# An antibody Fv against LYR motif-containing protein 2

The binder covers a largely helical surface of LYR motif-containing protein 2 from land plants, where hydrophobic side chains lie among glutamates and basic residues. All structures and binding changes here come from computation, and none has been measured at the bench.

Target: MDLQGFLLRARVLKLYRQALRAARKAPHDSRAELKQVIRQEMETNRDCKDRQKIRFLISEGTERLKGLTEMLGMQGHC

Starting design: VH: QVQLQESGPGLVKPSQTLSLTCTVSGYPSYLLVEWNWIRQHPGKGLEWIGYIKYFGITNYNPSLKSRVTISRDTSKNQFSLKLSSVTAADTAVYYCARRFFMLDYWGQGTLVTVSS VL: DVVMTQSPLSLPVTLGQPASISCRSSQSLSRGDHFSALEWFQQRPGQSPRLLIYGSSVQASGVPDRFSGSGSGTDFTLKISRVEAEDVGVYYCYQGLSGSHTFGQGTKLEIK

This is the structural model for those sequences.
């Protein structure tokens, strides 16, 4: 039926799982705040049916997550 | 719902430091959000000043960089602009604005006049 | 530094007629997908700017369907399919891709 709609939803969920995983690497005082933002974005996107808006948000979210991960990513190595 | 409100003196003397504060309500600050200052000279267009994001990371308009400091107080949900050594050319309406993915929320703007 | 050039700078339009505003960037605003880092804003007299379009073509929430954005790379267009009296104001394009973010000069839309 609407294969592109299903694929977009899967990409959104994958992006949010990756964002939540990255948030665990943040400084302790920032973790709750980051998780709150990510959950609010998930809730906003649950009702969004405009595929163009969803594709844009995935694109921007991916770039922002990449930048955040690079800023935080050295913390996982001893 | 996110709301932004600028505050600060409306009149500043030449050579002094212009200091403005933006108070944010309705949405906590996050690492992915850029907190922007933008100004508009009388009868002119918009000029991006700079932003601050989490960890104190800033990015400034190169033409203003030597005079601009943007800072953030997360305990008060505020971020601030300081512009040093002002002249009459700095007279403008100053806006604060949020950019999560796009510049979606703007303050009302506050006029700052630089005059002796 | 990315220069954003709008045309026309002044746009008198008859009510109910279409309007078109061009924005050209000195560097490509492509992000490697089909979105460009370009936003359009409306500023009505005496008001703060209001987001109309983001990602070059995505309509912001609460914006009437008569506003649409198109273009890619360095050439972008804002269209109003049927101009209404409430559309009077100044329209700005904006790029947020490079380190220094920049606005176009603005296009003043007036009803003639």
């Amino acid at each position: 039926m609407d294969l592109q709609g299903f694929l977009l939803r899967a990409r959104v969920l994958k992006l949010y799982r990756q964002a939540l995983r990255a948030a665990r690497k943040a400084p302790h005082d920032s973790r709750a705040e980051l998780k709150q933002v990510i959950r609010q974005e998930m809730e906003t996107n649950r009702d969004c049916k405009d595929r163009q808006k969803i594709r844009f948000l995935i694109s921007e979210g991916t770039e922002r997550l990449k930048g955040l991960t690079e800023m935080l990513g050295m913390q996982g190595h001893c | 719902q996110v709301q932004l409100q600028e505050s600060g003196p409306g009149l500043v003397k030449p050579s002094q430091t212009l200091s403005l504060t933006c108070t944010v309500s309705g949405y906590p600050s996050y690492l992915l959000v850029e907190w922007n200052w933008i100004r508009q000279h009388p009868g002119k267009g918009l000029e991006w000043i700079g932003y601050i994001k989490y960890f104190g990371i800033t990015n400034y308009n190169p033409s203003l960089k030597s005079r601009v400091t943007i800072s953030r107080d997360t305990s008060k949900n505020q971020f601030s602009l300081k512009l040093s050594s002002v002249t009459a050319a700095d007279t403008a309406v100053y806006y604060c604005a949020r950019r999560f993915f796009m510049l979606d929320y703007w303050g009302q703007g506050t006029l700052v006049t630089v005059s002796s | 530094d990315v220069v954003m050039t709008q045309s026309p700078l002044s746009l008198p339009v008859t009510l109910g007629q279409p309007a078109s505003i061009s924005c050209r960037s000195s560097q490509s605003l492509s992000r490697g997908d089909h979105f460009s880092a370009l936003e359009w804003f409306q500023q009505r007299p005496g008001q703060s700017p209001r987001l109309l379009i983001y990602g070059s073509s995505v309509q912001a929430s609460g914006v009437p369907d008569r506003f649409s954005g198109s273009g890619s790379g360095t050439d972008f267009t804002l269209k109003i399919s049927r101009v209404e009296a409430e559309d009077v104001g100044v329209y700005y394009c904006y790029q947020g891709l490079s380190g220094s973010h920049t606005f176009g000069q603005g296009t003043k839309l007036e009803i003639k």

Binder residues carry HC (heavy chain) or LC (light chain), and unlabelled residues are the target's. Numbering is sequential along each chain. Initially, the HC loops cover L34, V37, R64 and M71, while the LC meets the stretch from Q52 to E60.

Trial 1. LC V58L lengthens a CDR-L2 residue resting against Q52 and K53. The predicted call: binding is flat. The leucine also reaches F56, with no evident benefit, and the starting design remains the incumbent.

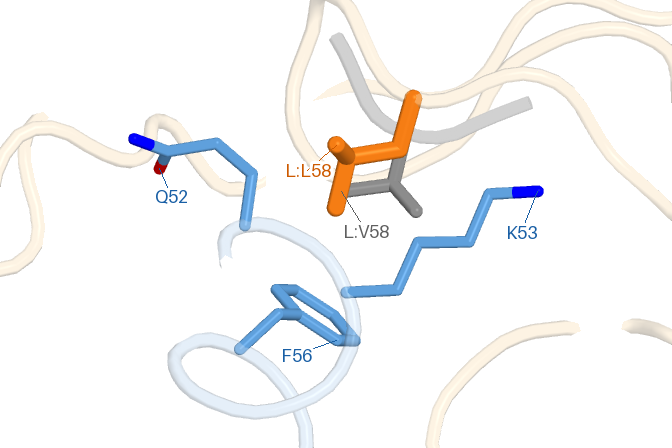
LC V58L near Q52, K53 and F56, with the old side chain gray, the new one orange and the target's residues blue. Throughout, dashed lines are the polar contacts of just the one model drawn; the text goes by what most predictions agree on, which may be fewer bonds.

Trial 2. LC V58L returns with HC N59D, at a CDR-H2 position without stable target contact. The pair preserves modelled binding. The leucine again reaches F56, while the aspartate finds no partner. Neither is kept.

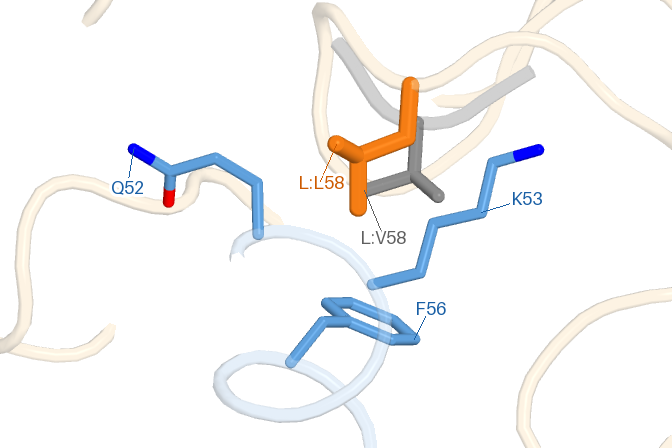
LC V58L beside Q52, K53 and F56.

Trial 3. HC Y54H, HC F101K and LC Y54S accompany LC V58L. HC Y54 has no regular partner, HC F101 lies against L57, E60 and G61, and LC Y54 against F56. This binder is predicted to bind more weakly than the incumbent and is dropped. Its placement is uncertain, but losing two contacting aromatic rings is a plausible cause.

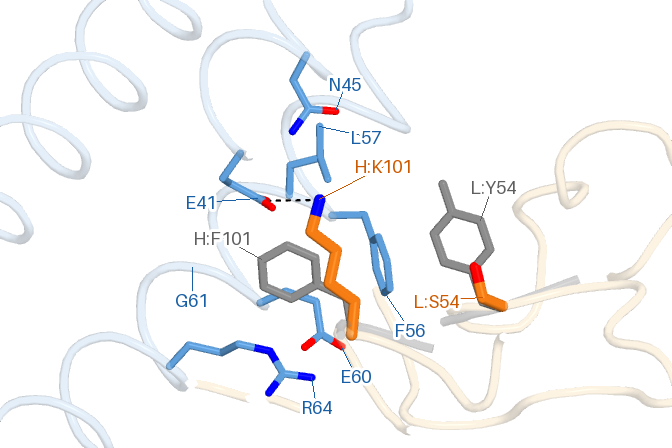
HC F101K and LC Y54S with F56, L57, E60, G61 and R64.

Trial 4. The changes are HC Y27L, HC Y54R and LC R31H. HC Y27 touches Q40, HC Y54 is unengaged, and LC R31 bonds to S59 and pairs with E60. Predicted binding is down, so the incumbent stands. No reliable pose emerges, though a mostly neutral histidine would probably replace that salt bridge poorly.

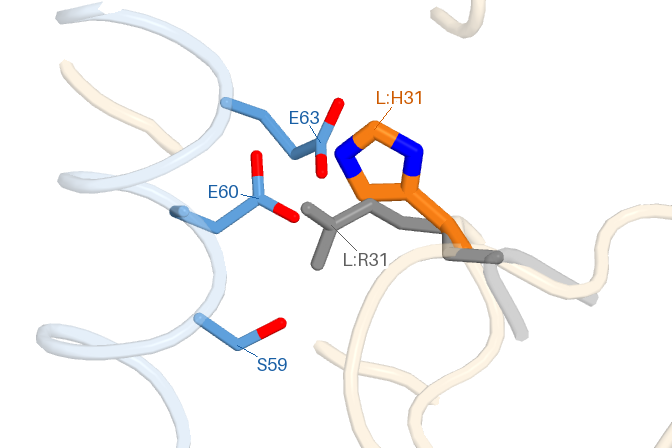
LC R31H near S59, E60 and E63.

Trial 5. HC I57T, LC R31K and LC D33N join LC V58L. HC I57 touches M71, both CDR-L1 residues hydrogen-bond to S59, and LC R31 also pairs with E60. The set tightens modelled binding and becomes the incumbent. LC K31 bridges to both E60 and E63, LC N33 keeps the S59 bond, and LC L58 reaches F56. HC T57 leaves M71, while HC Y54 engages E33. Removing a negative charge near two glutamates may help, but no change is isolated.

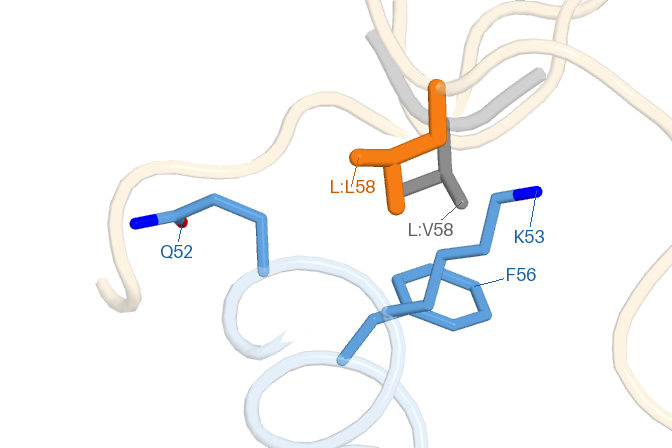
LC V58L against Q52, K53 and F56.

Trial 6. HC V33I and HC E34D alter CDR-H1 residues with no lasting target contact, and HC F55T replaces a ring lying on M71. This binder is expected to bind more strongly, and all three carry forward. The threonine still meets M71, and the other two graze R64. HC Y27 and HC P28 gain V37 as HC Y30 leaves it, and HC Y54 releases E33. The benefit may come from CDR-H1 settling differently.

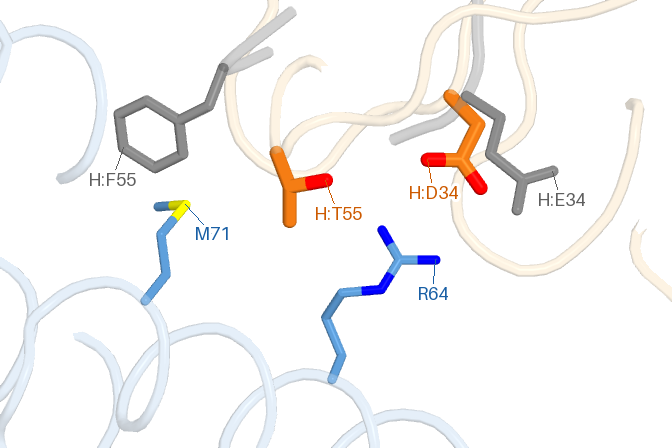
HC F55T and HC E34D with R64 and M71, the old binder laid onto the new pose.

Trial 7. HC G26E, HC S29G and HC L31A all fall in CDR-H1. The glycine's backbone bonds to Q40, the serine brushes E33 and V37, and the leucine rests on E33 and L34. Predicted binding is sharply down, and the set is discarded. With no dependable pose, lost leucine packing and altered loop flexibility are only candidate explanations.

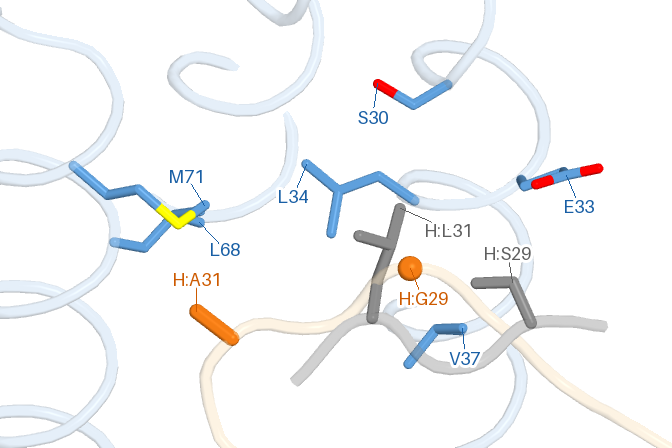
HC L31A and HC S29G near E33, L34 and V37, the variant laid onto the earlier design's pose.

Trial 8. The changes are HC L32A, HC I33V and HC Y54S. The leucine contacts L34, V37, R64 and L68, the isoleucine grazes R64, and the tyrosine now lies against R64. Together they loosen modelled binding and are not kept. HC A32 retains the backbone bond to R64 and touches G67 and L68, but loses L34 and V37. HC S54 only skims M71, and LC K31 loses E63. A new HC D34 salt bridge to R64 apparently cannot offset the thinner packing.

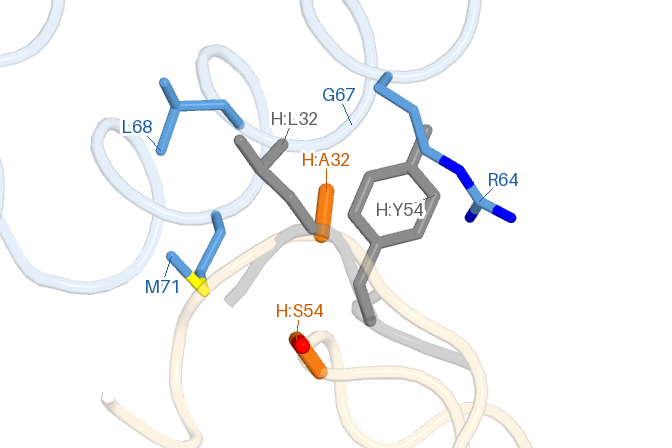
HC L32A and HC Y54S with R64, G67, L68 and M71, the old binder laid onto the new pose.

Trial 9. HC Y27F and HC D34L come with LC F35Y and LC G55I. HC Y27 covers V37 and Q40 and hydrogen-bonds to E41, while LC F35 lies on R55 and F56. HC D34 and LC G55 graze R64 and F56, respectively. This binder is predicted to bind more weakly, leaving the incumbent in place. The other three replacements add contacts, including an LC Y35 bond to S59, but HC F27 retains only a brush with V37. The missing hydroxyl may contribute.

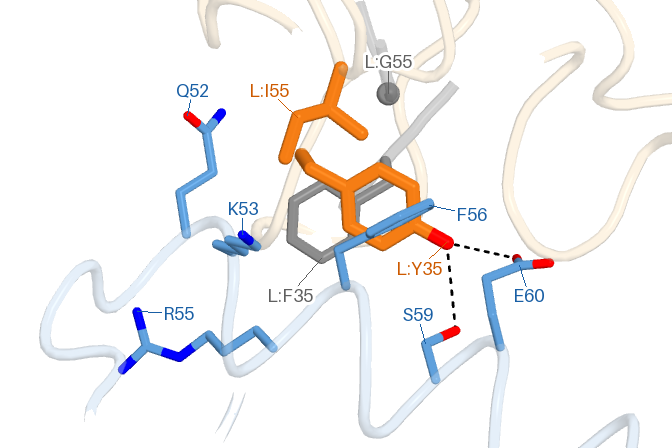
LC F35Y and LC G55I among Q52, R55, F56 and S59.

Trial 10. HC Y27S, HC P28R, HC S29Y and HC I33E rework CDR-H1. The first three old residues all meet V37, with the tyrosine also on Q40 and E41 and the proline on Q36, while the isoleucine grazes R64. Predicted binding is down, and nothing is kept. HC R28 pairs with E33, HC D34 with R64, and HC Y29 covers V37 and Q40, but HC S27 scarcely reaches Q40. These gains seemingly do not replace the original ring.

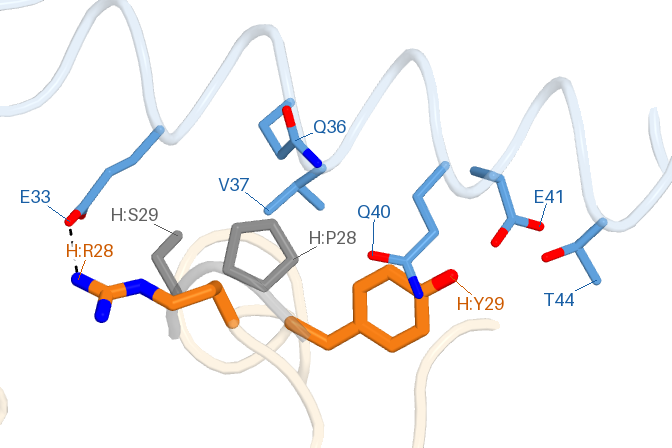
HC P28R and HC S29Y near E33, Q36, V37 and Q40.

Trial 11. HC T58I alters a noncontacting CDR-H2 residue, and HC F100L a CDR-H3 residue that touches E41 and R64 and bonds to R64 through its backbone. The pair tightens modelled binding and carries forward. The leucine keeps those contacts, and the isoleucine makes none. HC D34 now pairs with R64, HC S29 meets V37, and HC L31 moves from E33 to M71, which HC T55 leaves. The smaller leucine may let neighbours fit better, although either change could be responsible.

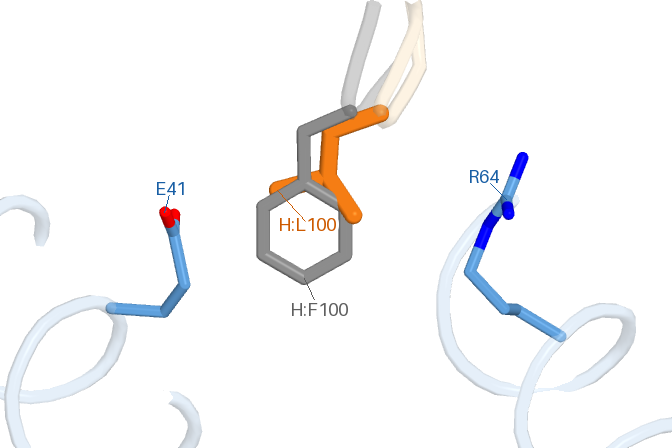
HC F100L beside E41 and R64.

Trial 12. The changes are HC Y27R, HC L32F, HC F101S and LC G55A. HC Y27 meets V37, Q40 and E41, HC L32 meets L34, V37 and L68, HC F101 spans F56 to R64, and LC G55 brushes F56. This binder is expected to bind far more weakly and is rejected. HC R27 finds no partner, and HC F32 loses L34, V37 and the backbone bond to R64. HC S101 bonds to E60 and R64 but gives up L57 and G61. Losses at several anchors probably add up.

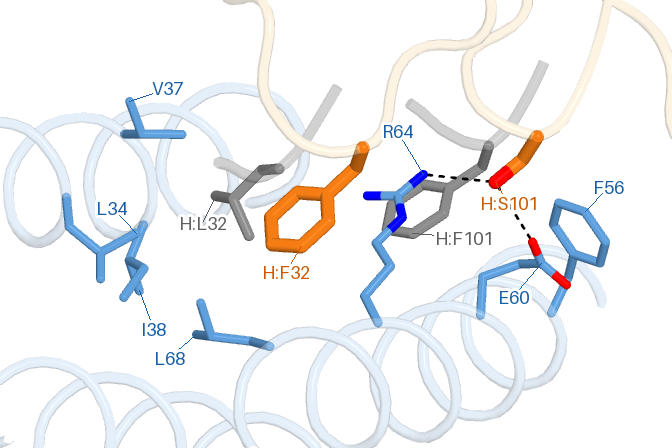
HC F101S and HC L32F with L34, V37, F56, E60 and R64.

Trial 13. HC Y27D alone replaces the tyrosine on V37, Q40 and E41. Predicted binding is down, so the tyrosine stays. The aspartate holds no stable contact, likely because it is too short to cover V37 and shares the charge of E41. Here the cost belongs to one position.

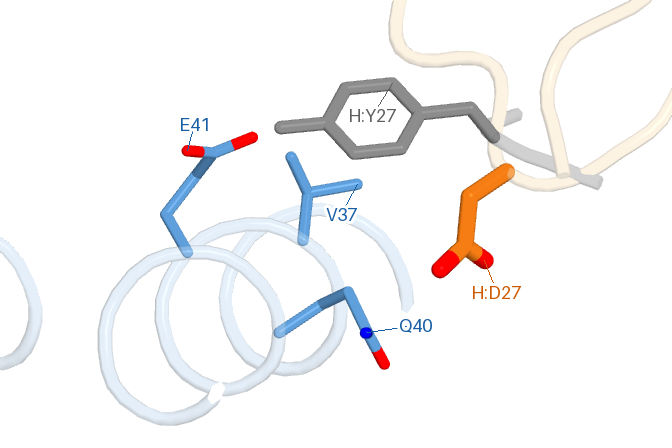
HC Y27D near V37, Q40 and E41.

Trial 14. HC G26K, HC L32W and LC G55F enlarge three residues. The glycines graze Q40 and F56, respectively, and the leucine sits against L34, V37 and L68. The set greatly loosens modelled binding and is dropped. The pose is unresolved, so crowding is only a guess.

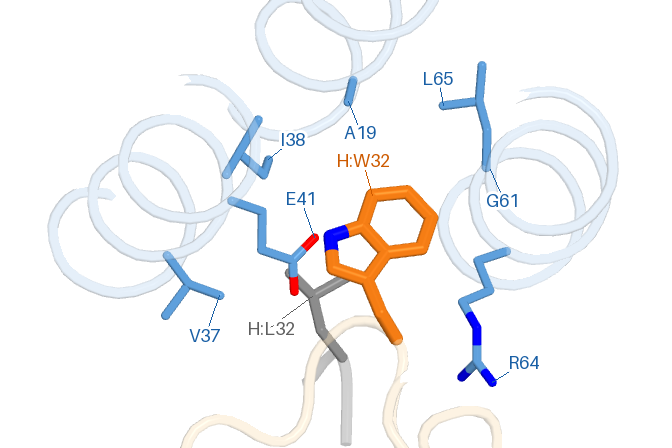
HC L32W among V37, I38, E41, R64 and L65.

Trial 15. HC P28S replaces a proline that now only skims V37. This binder is predicted to bind more strongly and becomes the incumbent. The serine itself just brushes E33 and V37, but HC S29 shifts from V37 to L34, HC Y30 meets S30, and HC R98 pairs with E41. Removing the proline's backbone constraint probably lets the loop reseat.

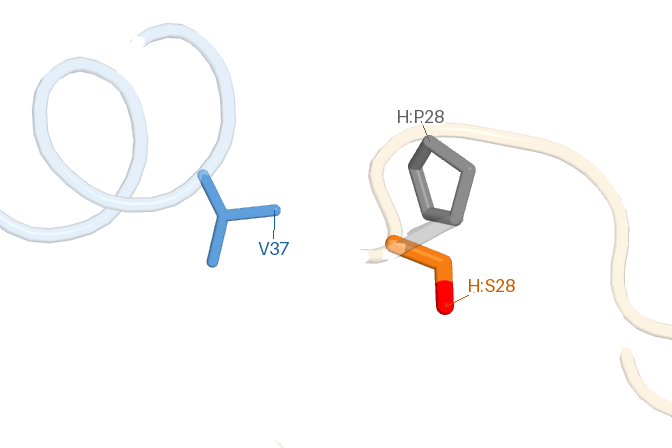
HC P28S beside V37.

Trial 16. The changes are HC R98K, LC K31R and LC G55Q. The first two old residues form salt bridges with E41 and E60, respectively, and the glycine grazes F56. Predicted binding is sharply down, and the incumbent stands. HC K98 loses E41, although LC R31 reaches both E60 and E63. LC Q55 contacts F56, while LC L58 loses it and LC N33 loses its S59 bond. The broken salt bridge and crowding near F56 may both contribute.

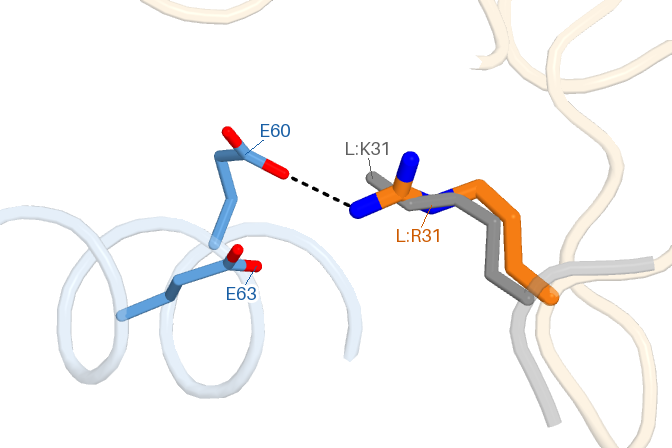
LC K31R with E60 and E63.

The best design comes from trial 15 and is predicted to bind far more strongly than the start, with a confidently modelled interface. It carries HC P28S, V33I, E34D, F55T, I57T, T58I and F100L, and LC R31K, D33N and V58L.

Final design: VH: QVQLQESGPGLVKPSQTLSLTCTVSGYSSYLLIDWNWIRQHPGKGLEWIGYIKYTGTINYNPSLKSRVTISRDTSKNQFSLKLSSVTAADTAVYYCARRLFMLDYWGQGTLVTVSS VL: DVVMTQSPLSLPVTLGQPASISCRSSQSLSKGNHFSALEWFQQRPGQSPRLLIYGSSLQASGVPDRFSGSGSGTDFTLKISRVEAEDVGVYYCYQGLSGSHTFGQGTKLEIK

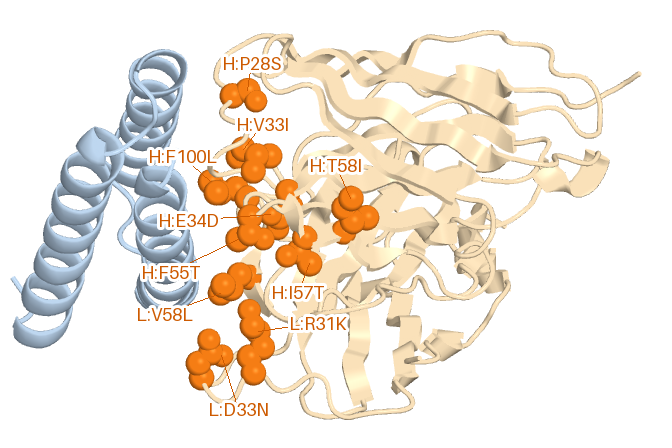
The final complex, with the target pale blue, the binder pale orange and the side chains that differ from the start as orange spheres.

The predictions favor hydrophobic cover across both parts of this surface. Leucines at HC 31 and HC 32 cover L34, V37, M71 and L72. HC F101 lies across F56, L57 and G61, with HC M102, LC F35, LC Y54 and LC L58 also surrounding F56. R64 is held by backbone bonds from HC L32 and HC L100, the ring of HC Y54 and the acid of HC D34. The glutamates take positive partners, HC R98 for E41 and LC K31 for E60, while LC N33 bonds to S59.

The firmest predicted preferences, each from a single change, are tyrosine over aspartate at HC 27 and serine over proline at HC 28. Every variant that replaces HC G26, HC L32, HC F101 or LC G55 fares worse, though always alongside other changes. The predictions therefore favor leaving those glycines alone, preserving the size of the hydrophobic anchors, and not trading their packing for extra polar contacts.